User: The target is eukaryotic translation initiation factor 3 subunit K from Culex quinquefasciatus.

Target sequence: MDHYVKMEDGKVMPIQEMLKSIERYNPEHLKVIEAYVEDQAKDNKYDLEANLACLKLYQFNPQMMNLDVTYTILLKSLTNFPHTDFVLCKCLLLPAQMNDDSVKEIVYLADILEKCDFTLFWSRVQKNPQFFKKITGFSESIRKFVCHVVGITFQSIEKQYLVRLLGDVDDKVLNAWVKKNGWKEEGEYILVAQQEGNIKTKHITEKIDFENLGPLMANCL

Starting minibinder: SSLGSLSKEEIKELVKELADLGERFRGNFDETKQEVIELAKELKESGAFPEISEEKLELAKELGLDEAAQRGVLLILDLIKFLI

Co-folded model of the target and the binder:
């Protein structure tokens, strides 16, 4: 634990203890909470409760709002799909945050992730890759979600289609993900490992048109 | 929410108290935190907490409280929910 707050009496409190107490509402702790938020991005760690506490401090103290920290919190919430963390964060945003162009883009990215339109997702990310660089493991976290959705939706998937869903990965990266998920390559197709309790229908095939993938996958979720 | 446990006048007075407390809390956390803790205990013991939530924010708007006062009400209600 590298983050501590100093109390009025000079006593030091770990951030995790502070977040469980009334001290989480103390605006004097905001800078420490923000540093912890940014360290989550650098270290590929995730603490939703701390991130929500930060957003609430902005909500109650709008003069202290920091857009760069806001971007970090929102982007990290995208890395935890299919959980609804992004919706919780969005509900706490100030009008000034919602009107920000970068925040609007993140809201849009969340919407297309919810619809499982992964090829559109990657095309938007590739338009401004520098914006996502501060989030260690961002693409890998999204690919994990892609594989989760593929695993519950398909019995088999065309290899080139899976490559597009993963963000145009090379063969090394593709093979690593296939192996990680226990899937098997059979010619031009990947046989998706059947997970216990994951798929109730075996009739979904890999011949789904790219433009229709999002709506179909939303129905499976 | 139910208004049967508190009269309209009691609710108006509570909203004004919450707004004042919220403004003082934001300005001086260390001097006001015990006051908020005691209020949360009182509301928990009385069973009034669910009736203070979202409807009390709407009442603050109807009372004509400025945005800072409304934010103070919201802060204290969120804080009480957290403490309970």
């Amino acid at each position: 634990m590298d983050h501590y707050v100093k109390m009025e009496d000079g006593k030091v409190m770990p951030i995790q203890e502070m977040l469980k107490s009334i001290e989480r509402y103390n605006p004097e702790h905001l800078k420490v909470i923000e540093a912890y938020v940014e360290d989550q991005a650098k270290d590929n760690k995730y603490d939703l409760e701390a991130n929500l506490a930060c957003l609430k401090l902005y909500q109650f103290n709008p003069q202290m709002m920091n857009l760069d920290v806001t971007y970090t919190i929102l982007l990290k919430s995208l890395t935890n799909f299919p959980h609804t963390d992004f919706v919780l964060c969005k509900c706490l945003l100030l009008p000034a945050q919602m009107n920000d162009d970068s925040v609007k883009e993140i809201v849009y990215l969340a919407d297309i992730l919810e619809k499982c339109d992964f090829t559109l997702f990657w095309s938007r990310v590739q338009k401004n890759p520098q914006f996502f660089k501060k989030i260690t493991g961002f693409s890998e976290s999204i690919r994990k979600f892609v594989c989760h959705v593929v695993g519950i939706t398909f019995q088999s998937i065309e290899k080139q289609y899976l490559v597009r869903l993963l963000g145009d990965v090379d063969d090394k990266v593709l093979n690593a993900w296939v192996k990680k998920n226990g899937w098997k390559e059979e010619g031009e197709y990947i046989l998706v490992a059947q997970q216990e309790g994951n798929i109730k229908t075996k009739h979904i095939t890999e011949k789904i048109d790219f433009e229709n993938l999002g709506p179909l996958m939303a129905n499976c979720l | 929410s139910s208004l049967g446990s508190l009269s309209k006048e009691e609710i108006k007075e509570l909203v004004k108290e919450l707004a004042d407390l919220g403004e003082r809390f934001r300005g001086n956390f260390d001097e006001t935190k015990q006051e908020v803790i005691e209020l949360a205990k009182e509301l928990k013991e009385s069973g009034a907490f669910p009736e203070i939530s979202e409807e009390k924010l709407e009442l603050a708007k109807e009372l004509g409280l400025d945005e800072a006062a409304q934010r103070g009400v919201l802060l204290i209600l969120d804080l009480i929910k957290f403490l309970i």

Advisor: Every structure and binding outcome here comes from computation, not experiment.

User: What does p.Leu79Ala do in the binder's fourth helix?

Advisor: Predicted affinity rises, making this design the current lead. Leu79 touches target Ile22 and Tyr25, while alanine reaches only Tyr25. Binder Val36 now meets Ile22, Arg26 meets target Asn61, and Lys33 gains a salt bridge to target Glu8. The smaller side chain may let neighbouring helices settle closer to the target.

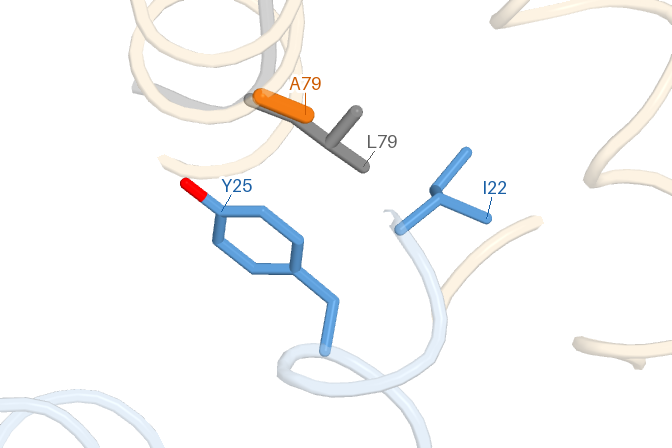
Binder p.Leu79Ala, with the old side chain gray, the new one orange, and target Ile22 and Tyr25 blue. The close-ups each come from a single predicted structure, whose polar contacts are dashed; some don't hold up in repeat predictions, and the text doesn't count them.

User: What about p.Asp30Asn, p.Pro50Glu and p.Leu75Met together?

Advisor: The design ranks level with the current lead, which stays. Asn30 removes a negative charge near target Glu8, Glu23 and Glu28, Met75 keeps leucine's partners, and position 50 makes no lasting contact. Binder Lys33 loses its bridge to Glu8, possibly offsetting the reduced repulsion.

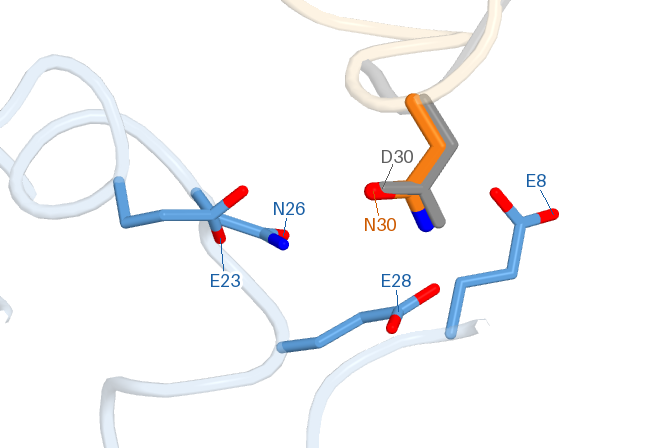
Binder p.Asp30Asn beside target Glu8, Glu23, Asn26 and Glu28.

User: And p.Leu75Met alone?

Advisor: The predicted effect is neutral, so it is set aside. Either side chain lies against target Tyr25 and Phe60. Binder Arg26 trades target Asn61 for a hydrogen bond to the Phe60 backbone, and Lys33 trades target Glu8 for Ile22, with no apparent net gain.

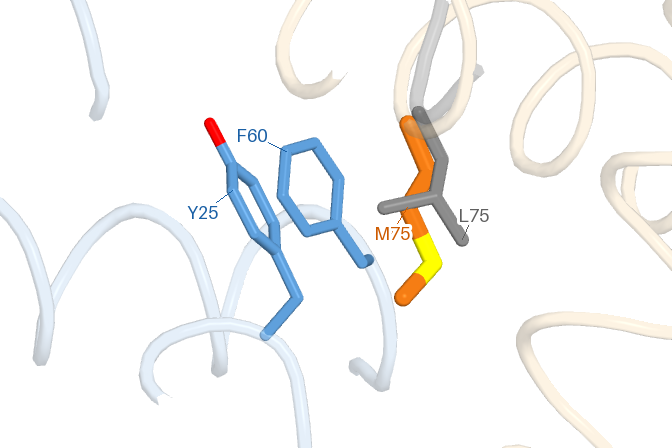
Binder p.Leu75Met with target Tyr25 and Phe60.

User: How do p.Arg26Phe and p.Lys33Ile fare?

Advisor: They rank far lower than the current lead. In the first helix, Phe26 touches target Pro27 and Met64 instead of Asn61. In the second, Ile33 meets target Ile22 but gives up lysine's salt bridges to Glu8 and Glu23. Removing positive charges near this acidic patch may hurt, though neither mutation is isolated.

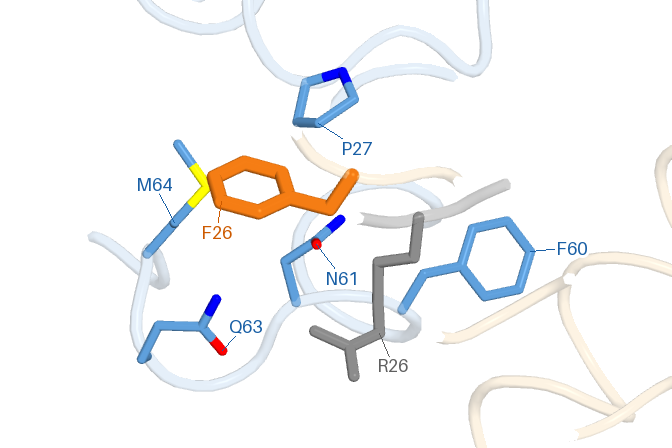
Binder p.Arg26Phe near target Pro27, Phe60, Asn61 and Met64.

User: What happens with p.Phe29Gln, p.Lys33Leu and p.Phe82Tyr?

Advisor: Predicted affinity falls sharply. In the current lead, Phe29 covers target Ile22, Glu23, Tyr25 and Asn26, Lys33 supplies salt bridges, and Phe82 rests on target Lys20, Ser21, Arg24 and Tyr25. The mutant cannot be placed reliably, so its contacts are unknown and disruption of these interactions is only an inference.

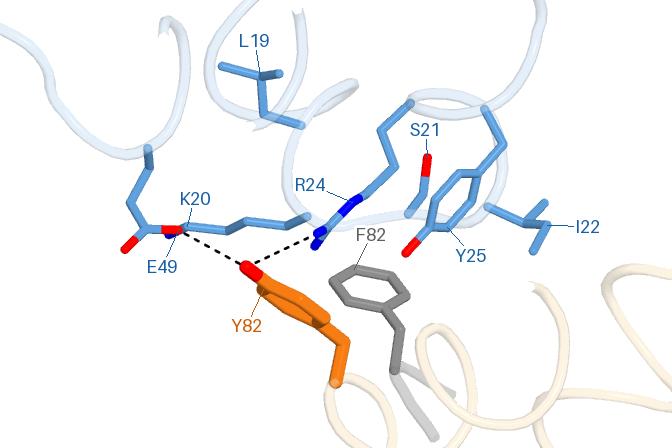
Binder p.Phe82Tyr with target residues including Lys20, Ser21, Arg24 and Tyr25.

User: And p.Lys33Leu with p.Asp78Trp and p.Leu83Tyr?

Advisor: The predicted effect is strongly negative. Asp78 in the current lead hydrogen-bonds to target Tyr25 and pairs with target Lys56, while Leu83 touches target Ile22. Neither Leu33 nor Trp78 can form a salt bridge, and the larger rings may crowd the site, but the binder's placement is too uncertain to tell.

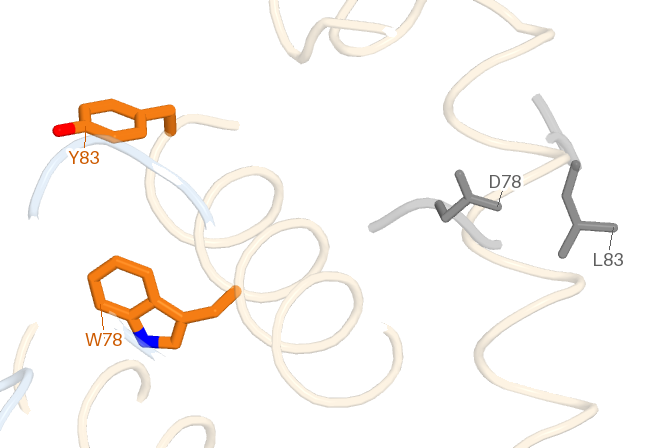
Binder p.Asp78Trp and p.Leu83Tyr, with the old binder laid onto the new pose.

User: What comes of p.Phe29Tyr, p.Arg71Val and p.Leu75Trp?

Advisor: The modelled interface deteriorates greatly. Tyr29 adds hydrogen bonds to target Ile22 and Glu23, and Trp75 extends to target Lys56 and Leu57. Meanwhile, Val71 keeps target Phe60 but loses Pro62, and binder Lys33 loses its bridge to target Glu8. These mixed changes do not readily explain so large a drop.

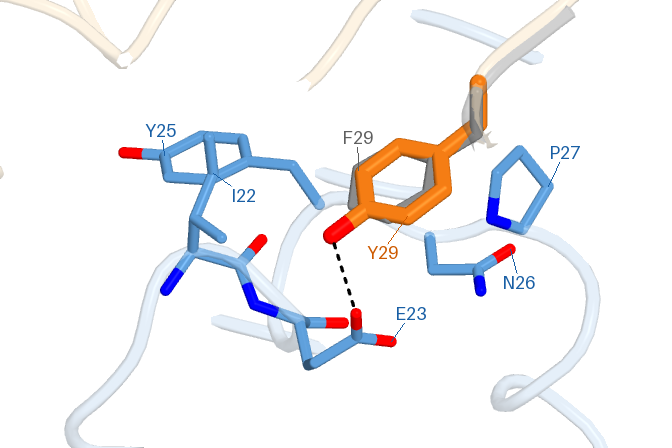
Binder p.Phe29Tyr among target Ile22, Glu23, Tyr25 and Asn26.

User: How about p.Asp30Asn, p.Leu43Phe and p.Leu75Met?

Advisor: This design ranks slightly higher and becomes the current lead, carrying all three mutations. Asn30 still touches target Glu8 without the like charge, and Met75 stays on target Tyr25 and Phe60. Binder Arg26 gains a hydrogen bond to the Phe60 backbone, and Lys33 reaches target Ile22. Asn30 and Met75 are neutral alongside p.Pro50Glu, and position 43 has no steady target contact, so the small gain remains unexplained.

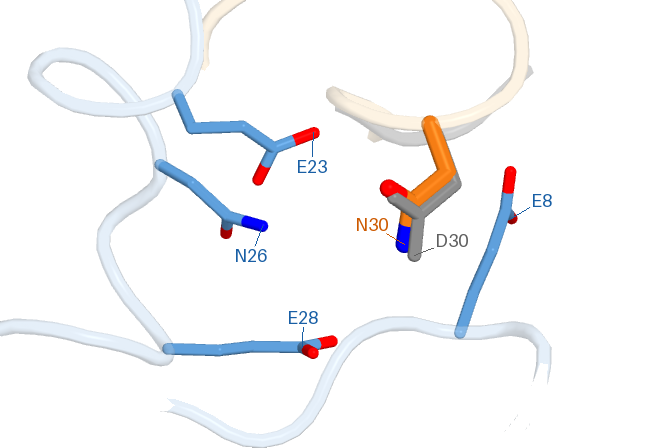
Binder p.Asp30Asn with target Glu8, Glu23, Asn26 and Glu28.

User: What do p.Arg26Met, p.Thr32Ser and p.Met75Leu do?

Advisor: Predicted affinity holds steady, and the current lead stands. Met26 loses arginine's hydrogen bond and only grazes target Pro27, Phe60 and Asn61, suggesting that bond is dispensable. Leu75 keeps methionine's partners, and neither residue at position 32 consistently reaches the target.

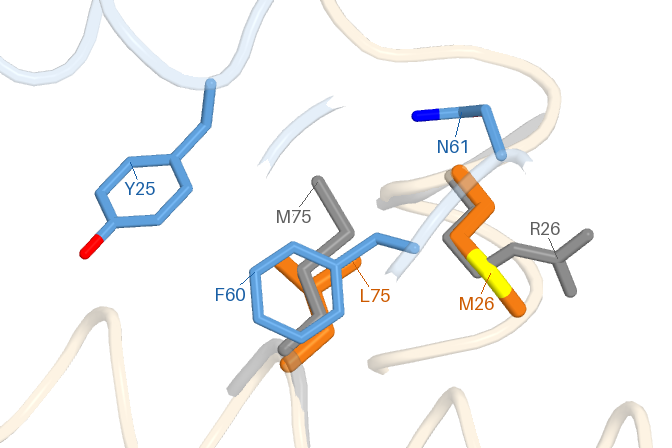
Binder p.Met75Leu and p.Arg26Met near target Tyr25, Phe60 and Asn61.

User: And p.Phe82Glu?

Advisor: It is expected to reduce affinity. Glutamate forms salt bridges with target Arg24 and Lys56 and still touches Tyr25, but loses the ring's packing against Lys20, Ser21 and Arg24. Broad nonpolar coverage seems worth more here than charge pairs, which must compete with water.

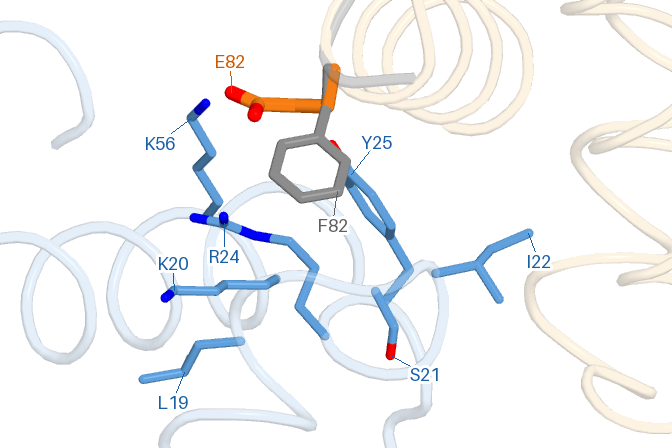
Binder p.Phe82Glu beside target Lys20, Ser21, Arg24, Tyr25 and Lys56.

User: What about p.Gly27Lys and p.Lys56Ile in the binder?

Advisor: The predicted effect is slightly positive, and both join the current lead. Neither position contacts the target steadily, before or after, and binder Arg26 loses its hydrogen bond to target Phe60. Replacing glycine could stabilize the first helix, but the contacts offer no explanation and the mutations are not separated.

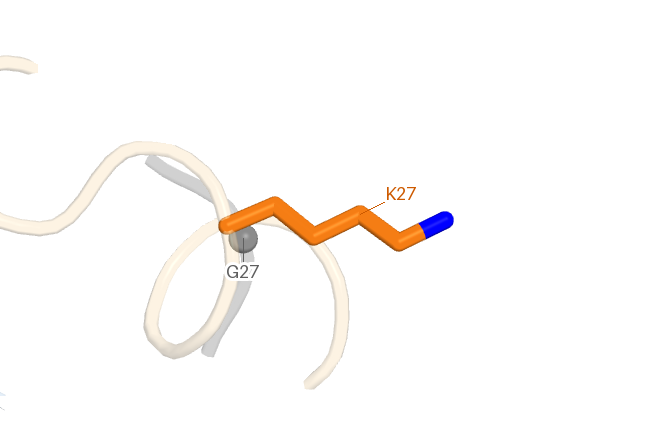
A close-up of binder p.Gly27Lys.

User: How does p.Lys33Val compare?

Advisor: It ranks about the same and is not kept. Valine retains target Ile22 but drops the salt bridge to Glu23. Binder Val36 and Ile37 leave Ile22, while Arg26 gains hydrogen bonds to target Phe60 and Asn61. The bridge therefore looks optional, and its loss alone probably does not explain the earlier steep falls.

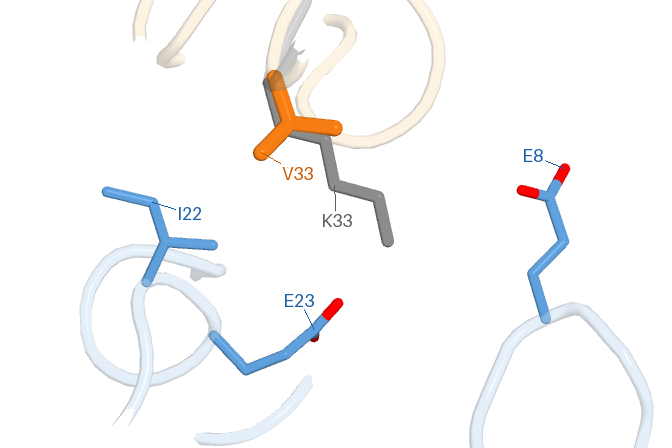
Binder p.Lys33Val with target Glu8, Ile22 and Glu23.

User: What follows from p.Phe29His, p.Met75Tyr and p.Ala79Met?

Advisor: Predicted affinity falls. His29 hydrogen-bonds to target Glu23 but loses Ile22 and Tyr25, Tyr75 adds hydrogen bonds to target Tyr25 and Asn61, and Met79 reaches Ile22. Binder Phe25 and Lys33 lose Ile22, and Leu74 loses target Phe60. Extra bulk on the fourth helix may displace the surrounding packing.

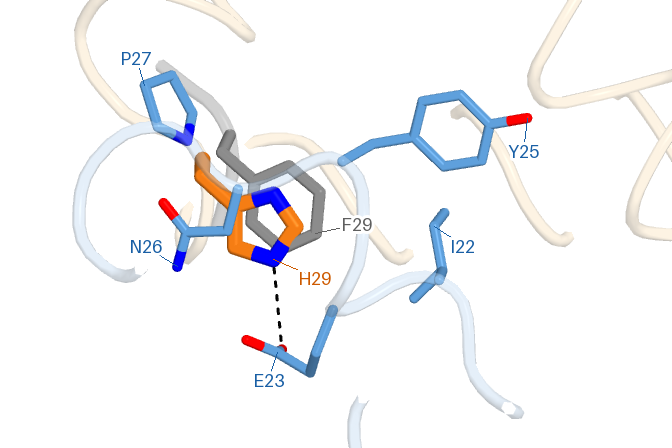
Binder p.Phe29His near target Ile22, Glu23, Tyr25 and Asn26.

User: And p.Phe29His paired with p.Leu59Ala?

Advisor: The ranking is essentially unchanged, so the current lead remains. His29 again bonds to target Glu23 and loses Ile22, but keeps Tyr25. Position 59 has no lasting target contact. Histidine seems tolerable, which points toward Tyr75, Met79 or the combination of mutations as the cause of the previous decline.

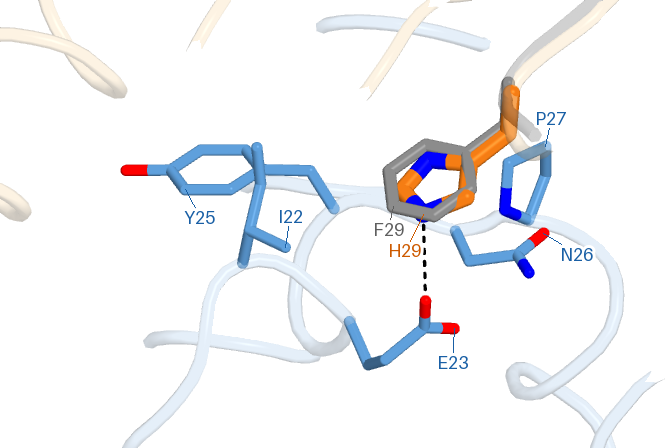
Binder p.Phe29His with target Ile22, Glu23, Tyr25, Asn26 and Pro27.

User: What about p.Asp78Val with p.Ala79Leu?

Advisor: The modelled interface deteriorates severely. Val78 still touches target Tyr25 and Phe60, but the hydrogen bonds to Tyr25 and the salt bridge to target Lys56 vanish. Leu79 reaches target Ile22 as binder Lys33, Val36 and Ile37 lose it. Both mutations plausibly contribute, and leucine already ranks below alanine when compared alone.

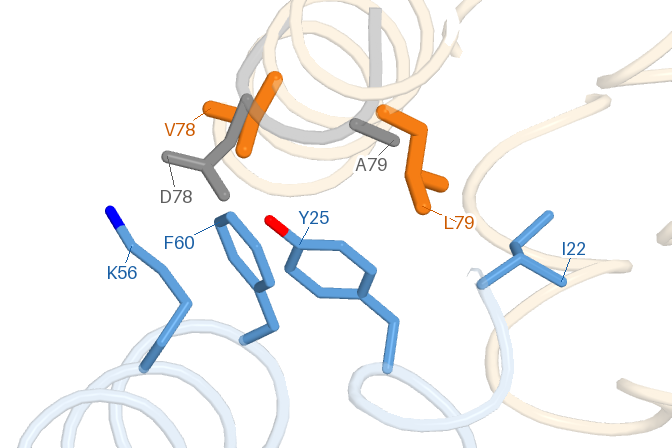
Binder p.Asp78Val and p.Ala79Leu beside target Ile22, Tyr25, Lys56 and Phe60.

User: Which design is best overall, and what does this target want?

Advisor: The best carries p.Gly27Lys, p.Asp30Asn, p.Leu43Phe, p.Lys56Ile, p.Leu75Met and p.Leu79Ala. It ranks far higher than the start, with a confidently predicted interface.

Its sequence: SSLGSLSKEEIKELVKELADLGERFRKNFNETKQEVIELAKEFKESGAFPEISEEILELAKELGLDEAAQRGVLMILDAIKFLI

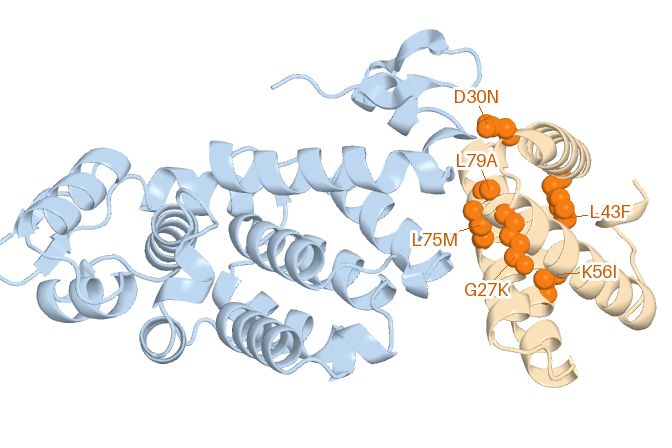
The whole final complex, with the target pale blue, the binder pale orange and side chains that differ from the start as orange spheres.

The predictions favor a largely nonpolar face around target Ile22, Tyr25 and Phe60. Binder Phe25, Phe29, Val36, Ile37 and Leu83 gather around Ile22, while Arg71, Leu74 and Met75 cover Phe60. Single mutations support a small alanine at binder position 79 and phenylalanine over glutamate at 82. Asp78 appears to be a polar anchor for target Tyr25 and Lys56, although it changes only alongside other residues.

There is latitude elsewhere on the binder: leucine or methionine at 75, lysine or valine at 33 and, in the combinations seen, histidine at 29 and methionine at 26. Neutral asparagine at 30 sits near the target's glutamates, without a demonstrated benefit of its own. The predictions disfavor longer side chains at 79, glutamate at 82, and combinations that remove Asp78 or put large rings at 75, even when new hydrogen bonds or salt bridges appear.